Engineer: A histidine at the end of a helix marks this site on chorismate dehydratase from Selenomonadaceae.

The target sequence is: MRMVPRLGHIAFLNVLPLTYALAHGAAQGLDILRATPAQLNGRLEAKNLDVSGVSSITYARHADDLLILPDVCIASDGDVRSVLLVSRVPAENIGARRVLLSDKSASSHALLKIILRRAYDAAPQYETRALTPEDPVPEGAAGALFIGDDALELYHHPPDGIYIYDLAREWKQMTGARMVFGIWAAARTFAAAHPAALEMVHGRIAAAFEGWDAVKDAAITEVLSHDGRFTRAQLTEYLGSAVVWQLDEATLAGLRLFYRYAAEDGLIARAPTIELARV

The starting minibinder, our first parent, is: MSEEKFKEFLDDFRKNYPDDDELYEFFKEYYEDNKDEDYEDLSFYELYFLFMIQKVNRDLYRAKR

A model of the two together, with the target as the first chain:
Amino acid sequence: MRMVPRLGHIAFLNVLPLTYALAHGAAQGLDILRATPAQLNGRLEAKNLDVSGVSSITYARHADDLLILPDVCIASDGDVRSVLLVSRVPAENIGARRVLLSDKSASSHALLKIILRRAYDAAPQYETRALTPEDPVPEGAAGALFIGDDALELYHHPPDGIYIYDLAREWKQMTGARMVFGIWAAARTFAAAHPAALEMVHGRIAAAFEGWDAVKDAAITEVLSHDGRFTRAQLTEYLGSAVVWQLDEATLAGLRLFYRYAAEDGLIARAPTIELARV
Amino acid sequence: MSEEKFKEFLDDFRKNYPDDDELYEFFKEYYEDNKDEDYEDLSFYELYFLFMIQKVNRDLYRAKR
Repeated sequence: MRMVPRLGHIAFLNVLPLTYALAHGAAQGLDILRATPAQLNGRLEAKNLDVSGVSSITYARHADDLLILPDVCIASDGDVRSVLLVSRVPAENIGARRVLLSDKSASSHALLKIILRRAYDAAPQYETRALTPEDPVPEGAAGALFIGDDALELYHHPPDGIYIYDLAREWKQMTGARMVFGIWAAARTFAAAHPAALEMVHGRIAAAFEGWDAVKDAAITEVLSHDGRFTRAQLTEYLGSAVVWQLDEATLAGLRLFYRYAAEDGLIARAPTIELARV
Repeated sequence: MSEEKFKEFLDDFRKNYPDDDELYEFFKEYYEDNKDEDYEDLSFYELYFLFMIQKVNRDLYRAKR
């Protein structure tokens, strides 16, 4: 008899295919746990969670305990629109000035630091704080990192006099590679003890993304029923071309490069060997 | 989550689904049973989907009994 797998889930817009599938039946037989990214990391470390979507940096920091699920990821090939540096000055003029970081994601901090150091020869004074799109670069700061819905809002409604840098575009220009923001990780102990359960969870996640085209209009309608910040056209384009969910060899190559640069820049202790779960 | 935000969420839900009394009552019941959960930072579409996900799990447990 099968145990009930515990799947960590954060209903970010960039994983709407999975969120919609879970809300419409795919959560059956799963214990869906919502928490902040930090709480999900703690649950994985304590073995209170079996599978979760996590930032690519989280895998790097916990690779000894985690396997990456094949086939699925949160990535982009060029512009992602939802991970932005907004700046009062051109990025080449940031230098050692103050740059604010969103307190909502640590993974994009590493990407920004790599890009500013390598592409723009900058060594900013970074400060993490809560940010709002209404005053995106407060007085005294040269720039700020925005992610998620706030970034997507700024992408579509940029303030006058502000430079907008899509960090996935910047990554592609610097490296030629795709950028992987997130992956699905399984605890190694869960994978070893319950391989059939892991196969079932992986299958549910993969099917959600494979089935997106069939449900996307309905899913976007449900988002728009509760959120007036975006148009149907904006969400359709974001979820149709900006976000890439397939973890293929090109995206894995990009992930390895990101880990190499992160390790070389001292942002993680070492570049992990990527190990995929067998499903 | 504050009662004020939850009330705003319910008003938003009722505006969009005026005839769905079953879901409305589920959301109230789930909120009362889970007041310790911190959902204050979530948008209404995130709340809607998270509650719907929990309904799937709750329907499973109830059918099992």

Analyst: That is target H226, which meets binder helices 1 and 3. Every structure, gain, loss and neutral effect here is a computational estimate, not a measurement.

Engineer: The first mutant changes binder D to Y at position 38, F to N at 44 and I to D at 53. D38's backbone hydrogen-bonds to target R34, F44 grazes target H226, and I53, in helix 3, nestles against target L22, A23 and I32. How would this change engagement?

Analyst: It greatly weakens predicted engagement, leaving no reliable pose. Burying a charge among nonpolar residues at 53 is a likely cause, though no change is isolated.

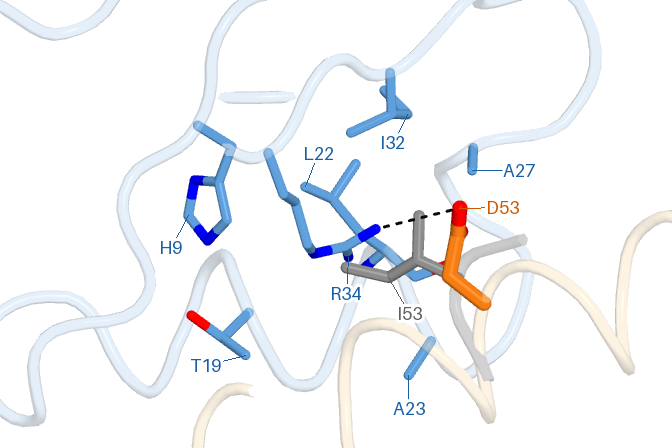
I to D at position 53 near target L22, A23 and I32, with the old side chain gray, the new orange and the target blue. Dashes in these pictures mark polar contacts in a single prediction; the text follows the consensus of the predictions, so the two can differ.

Engineer: Binder F49, in helix 3, touches target L16, T19, Y20, E222 and V223. Does F to M at position 49 enhance affinity?

Analyst: No, predicted affinity is sharply diminished. Methionine reaches only target T19 and A23, and binder Y45 loses its hydrogen bond to target D149. The flexible chain probably fills this space less well than a ring.

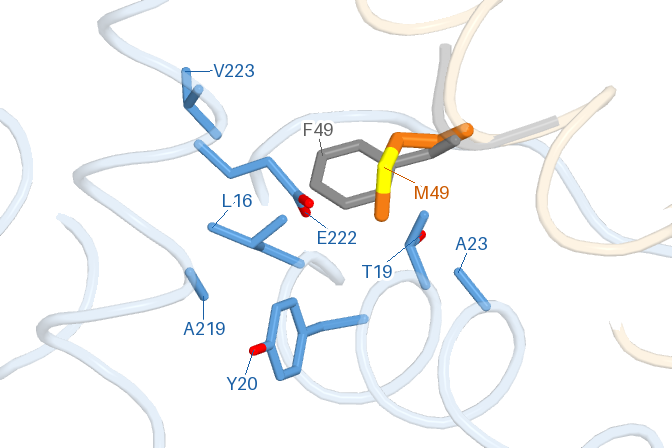
F to M at position 49, with target L16, T19, Y20 and A23.

Engineer: Binder loop residue Y17 brushes target E222, S225 and H226. Y to H at position 17 would impair recognition. True?

Analyst: Not true; modelled recognition improves, and this becomes the parent. H17 only grazes target H226, but binder Y48 gains a hydrogen bond to target E222, and binder N57 to target A27's backbone. The benefit may be indirect.

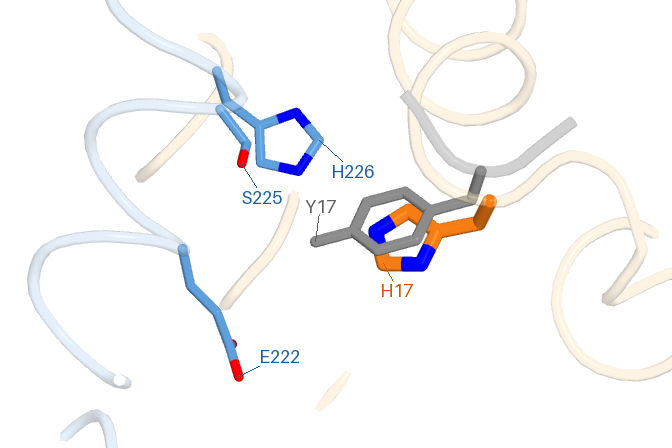
Y to H at position 17, with target E222, S225 and H226.

Engineer: Take Y to L at position 39, L to I at 50 and L to F at 60. Y39 and L50 rest on target R34, and L60 on target V4. Does this strengthen or weaken the complex?

Analyst: Neither, by prediction, so the parent stays. L39 and I50 still meet target R34, while F60 shifts to target Q28 and G29, apparently trading comparable contacts.

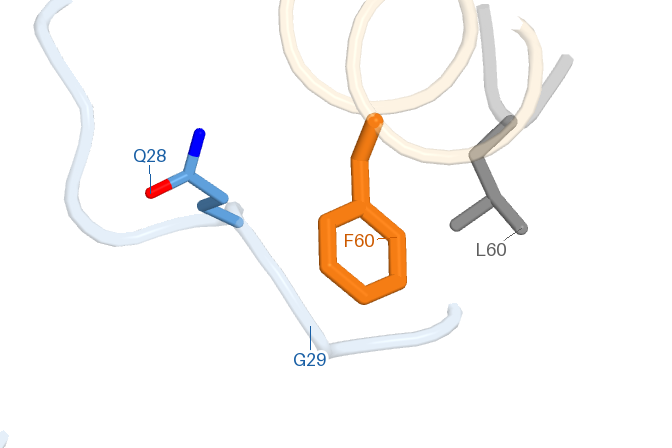
L to F at position 60 near target Q28 and G29, with the old binder laid onto the new pose.

Engineer: Consider H to G at position 17, Y to L at 45, F to L at 49 and V to N at 56. H17 grazes target H226, Y45 bonds to target D149, F49 sits against target L16 and Y20, and V56 against target A23 and G25. Would this hurt sticking?

Analyst: Yes, it's predicted to hurt badly, and no dependable pose emerges. Losing both rings from helix 3 may hollow out the interface, but the other changes could contribute.

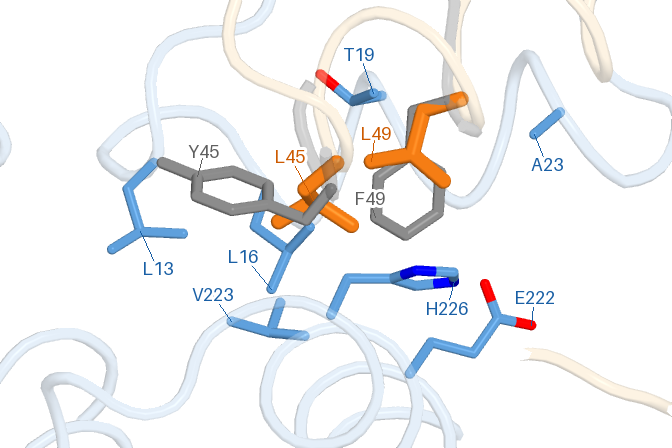
Y to L at position 45 and F to L at 49, with target L13, L16 and V223.

Engineer: How would Y to F at position 48, V to N at 56 and K to D at 64 change engagement? Y48 bonds to target E222, V56 touches target A23, G25, A27 and Q28, and K64 forms a salt bridge with target D31.

Analyst: Computed engagement weakens. F48 still touches target E222 but lacks the bonding hydroxyl, N56 bonds to target L22's backbone, and D64 merely brushes target V4. The lost polar pairings plausibly outweigh the new ones.

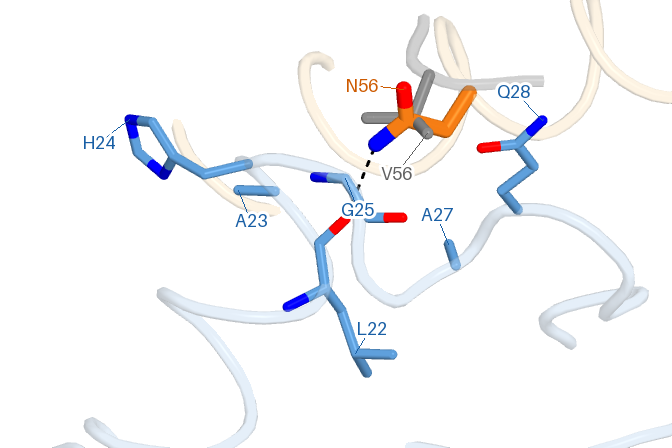
V to N at position 56, with target L22, A23 and G25.

Engineer: Do F to M at position 49, V to N at 56 and K to R at 64 enhance affinity? The parent's F49 and V56 share target A23, and K64 pairs with target D31.

Analyst: No, expected affinity is greatly diminished. M49 again reaches only target T19 and A23, N56 bonds to target A23's backbone, and R64 loses the salt bridge. Given its effect alone, methionine may explain much of this.

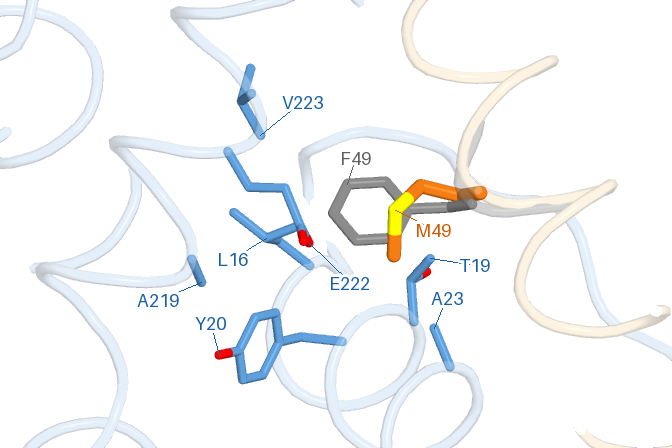
F to M at position 49, with target T19, A23, E222 and V223.

Engineer: Binder Y45 bonds to target D149, Y48 to target E222, and V56 lies against target A23. Y to D at position 45, Y to F at 48 and V to N at 56 would impair recognition. True?

Analyst: True, modelled recognition is severely impaired. D45 lands near target D149 and D227, suggesting repulsion between acids. F48 also loses its hydrogen bond, and N56 finds no lasting contact.

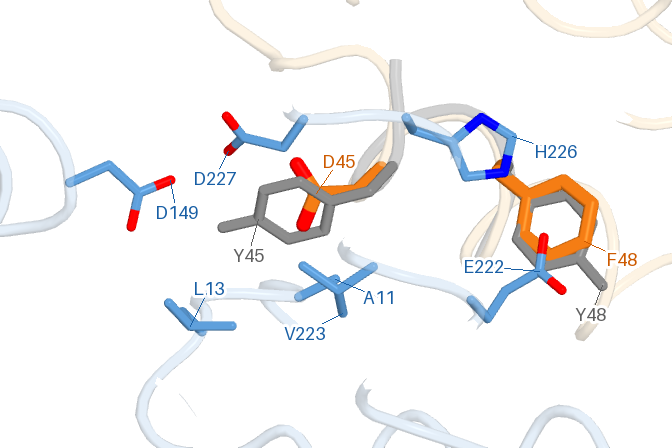
Y to D at position 45 and Y to F at 48, with target D149, E222 and D227.

Engineer: Take N to R at position 16, F to K at 49 and N to F at 57. N16 bonds to the target backbone at S225, N57 does so at A27, G29 and L30, and F49 covers target L16 and Y20. Stronger or weaker?

Analyst: The predicted complex is far weaker, with no trustworthy pose. Lysine probably suits that largely nonpolar pocket poorly, and phenylalanine's side chain cannot replace asparagine's hydrogen bonds.

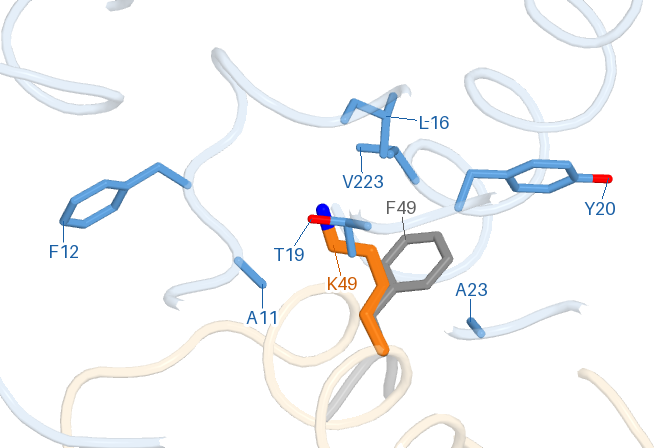
F to K at position 49 near target L16, Y20 and V223, with the mutant laid onto the parent's pose.

Engineer: Would L to I at position 50, M to K at 52, K to Y at 55 and L to F at 60 hurt sticking? Along helix 3, L50 touches target R34, M52 target A23, and L60 target V4; K55 has no steady partner.

Analyst: No, it's predicted to help, and this becomes the parent. K52 keeps target A23, adding a hydrogen bond to target H24 and a salt bridge to target E222. F60 covers target V4 and D31, I50 keeps target R34, and Y55 stays free. The lysine's pairings may help, though its effect isn't isolated.

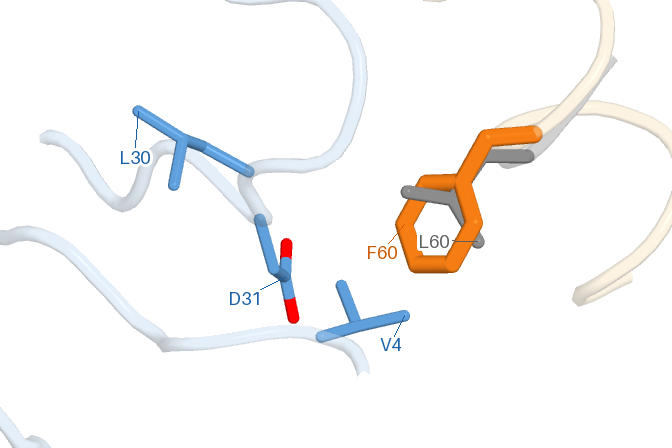
L to F at position 60, with target V4, L30 and D31.

Engineer: Binder D12, in helix 1, hydrogen-bonds to target H226. How would D to Q at position 12 change engagement?

Analyst: Predicted engagement is about unchanged, so D12 stays. Glutamine leans against the histidine, perhaps offsetting the lost bond.

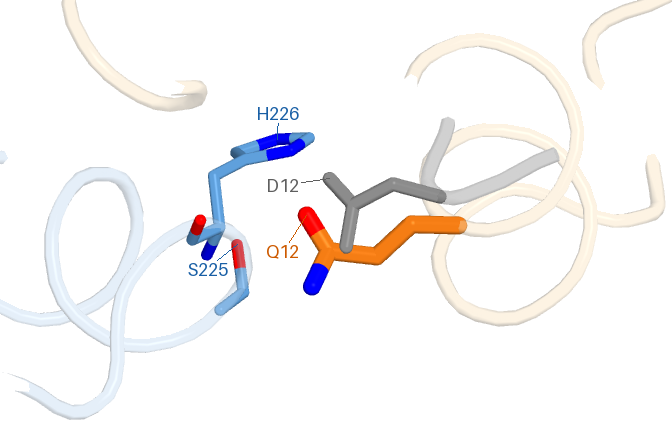
D to Q at position 12, with target S225 and H226.

Engineer: Consider D to K at position 12, L to F at 42, F to W at 49 and K to G at 52. D12 bonds to target H226, L42 grazes target R34, F49 spans target L16 and V223, and K52 pairs with target H24 and E222. Is affinity enhanced?

Analyst: No, computed affinity falls steeply. K12 and G52 lack steady contacts, F42 brushes target A35 and T36, and W49 keeps its neighbours except target V223. Lost polar links and tryptophan's bulk could both matter.

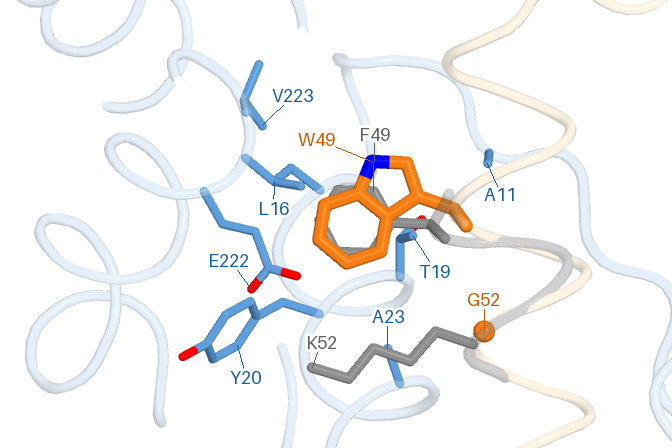
F to W at position 49 and K to G at 52, with target Y20, A23 and E222.

Engineer: Binder loop residue Y39 rests on target R34, while binder L23 and R62 make no steady target contact. L to A at position 23, Y to L at 39 and R to Y at 62 would impair recognition. True?

Analyst: Not true; predicted recognition improves, making this the parent. L39 keeps target R34, the other two still lack target partners, and binder K52 loses its bond to target H24. The contacts don't explain the gain.

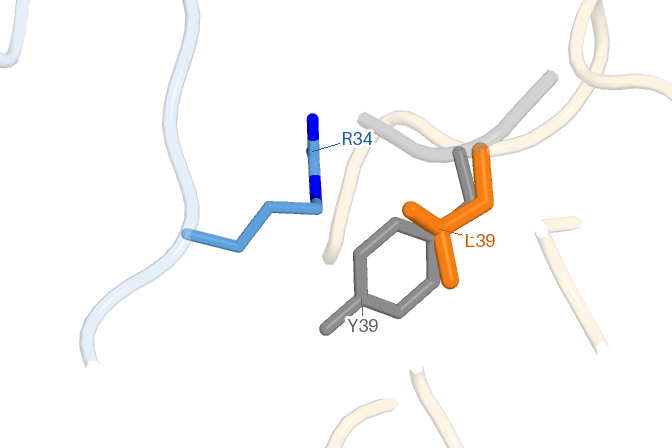
Y to L at position 39, with target R34.

Engineer: Take D to Y at position 12, Y to L at 45, Q to M at 54 and K to Y at 64. The old residues pair with target H226, D149, the I32 backbone and D31, respectively. Does this strengthen or weaken the complex?

Analyst: It greatly weakens the modelled complex. Y12 bonds to target H226's backbone, L45 touches target V223, H226 and D227, M54 meets target R34, and Y64 target V4. That packing seemingly cannot replace the lost polar pairings.

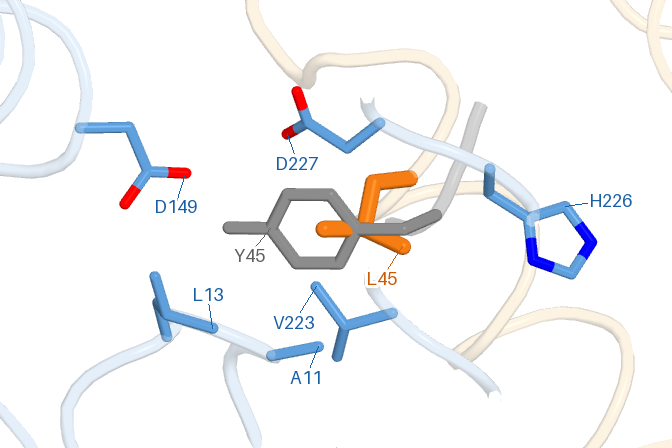
Y to L at position 45, with target L13, D149, V223 and D227.

Engineer: Which design is best overall?

Analyst: The last parent, predicted to be far better than the start. It carries H17, A23, L39, I50, K52, Y55, F60 and Y62.

Its sequence is: MSEEKFKEFLDDFRKNHPDDDEAYEFFKEYYEDNKDEDLEDLSFYELYFIFKIQYVNRDFYYAKR

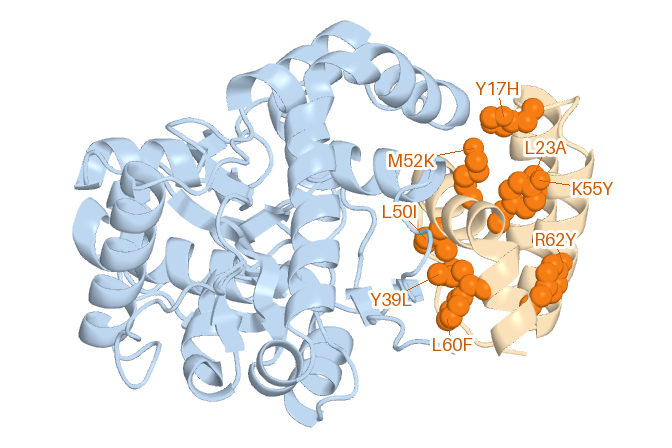
The final complex, with the target pale blue, the binder pale orange and side chains differing from the start as orange spheres.

Engineer: What does this target want from a binder?

Analyst: The predictions favor an interface carried by binder helix 3. The clearest preference is phenylalanine at 49, against target L16, T19 and Y20. Combined changes also suggest tyrosines at 45 and 48 for target D149 and E222, nonpolar side chains at 53 and 56, backbone-bonding amides at 54 and 57, and lysine at 64 for target D31. Beside target H226, position 12 accepts aspartate or glutamine. The predictions disfavor methionine at 49 and, less certainly, lysine there, aspartate at 45 or 53, leucine at 45 and asparagine at 56.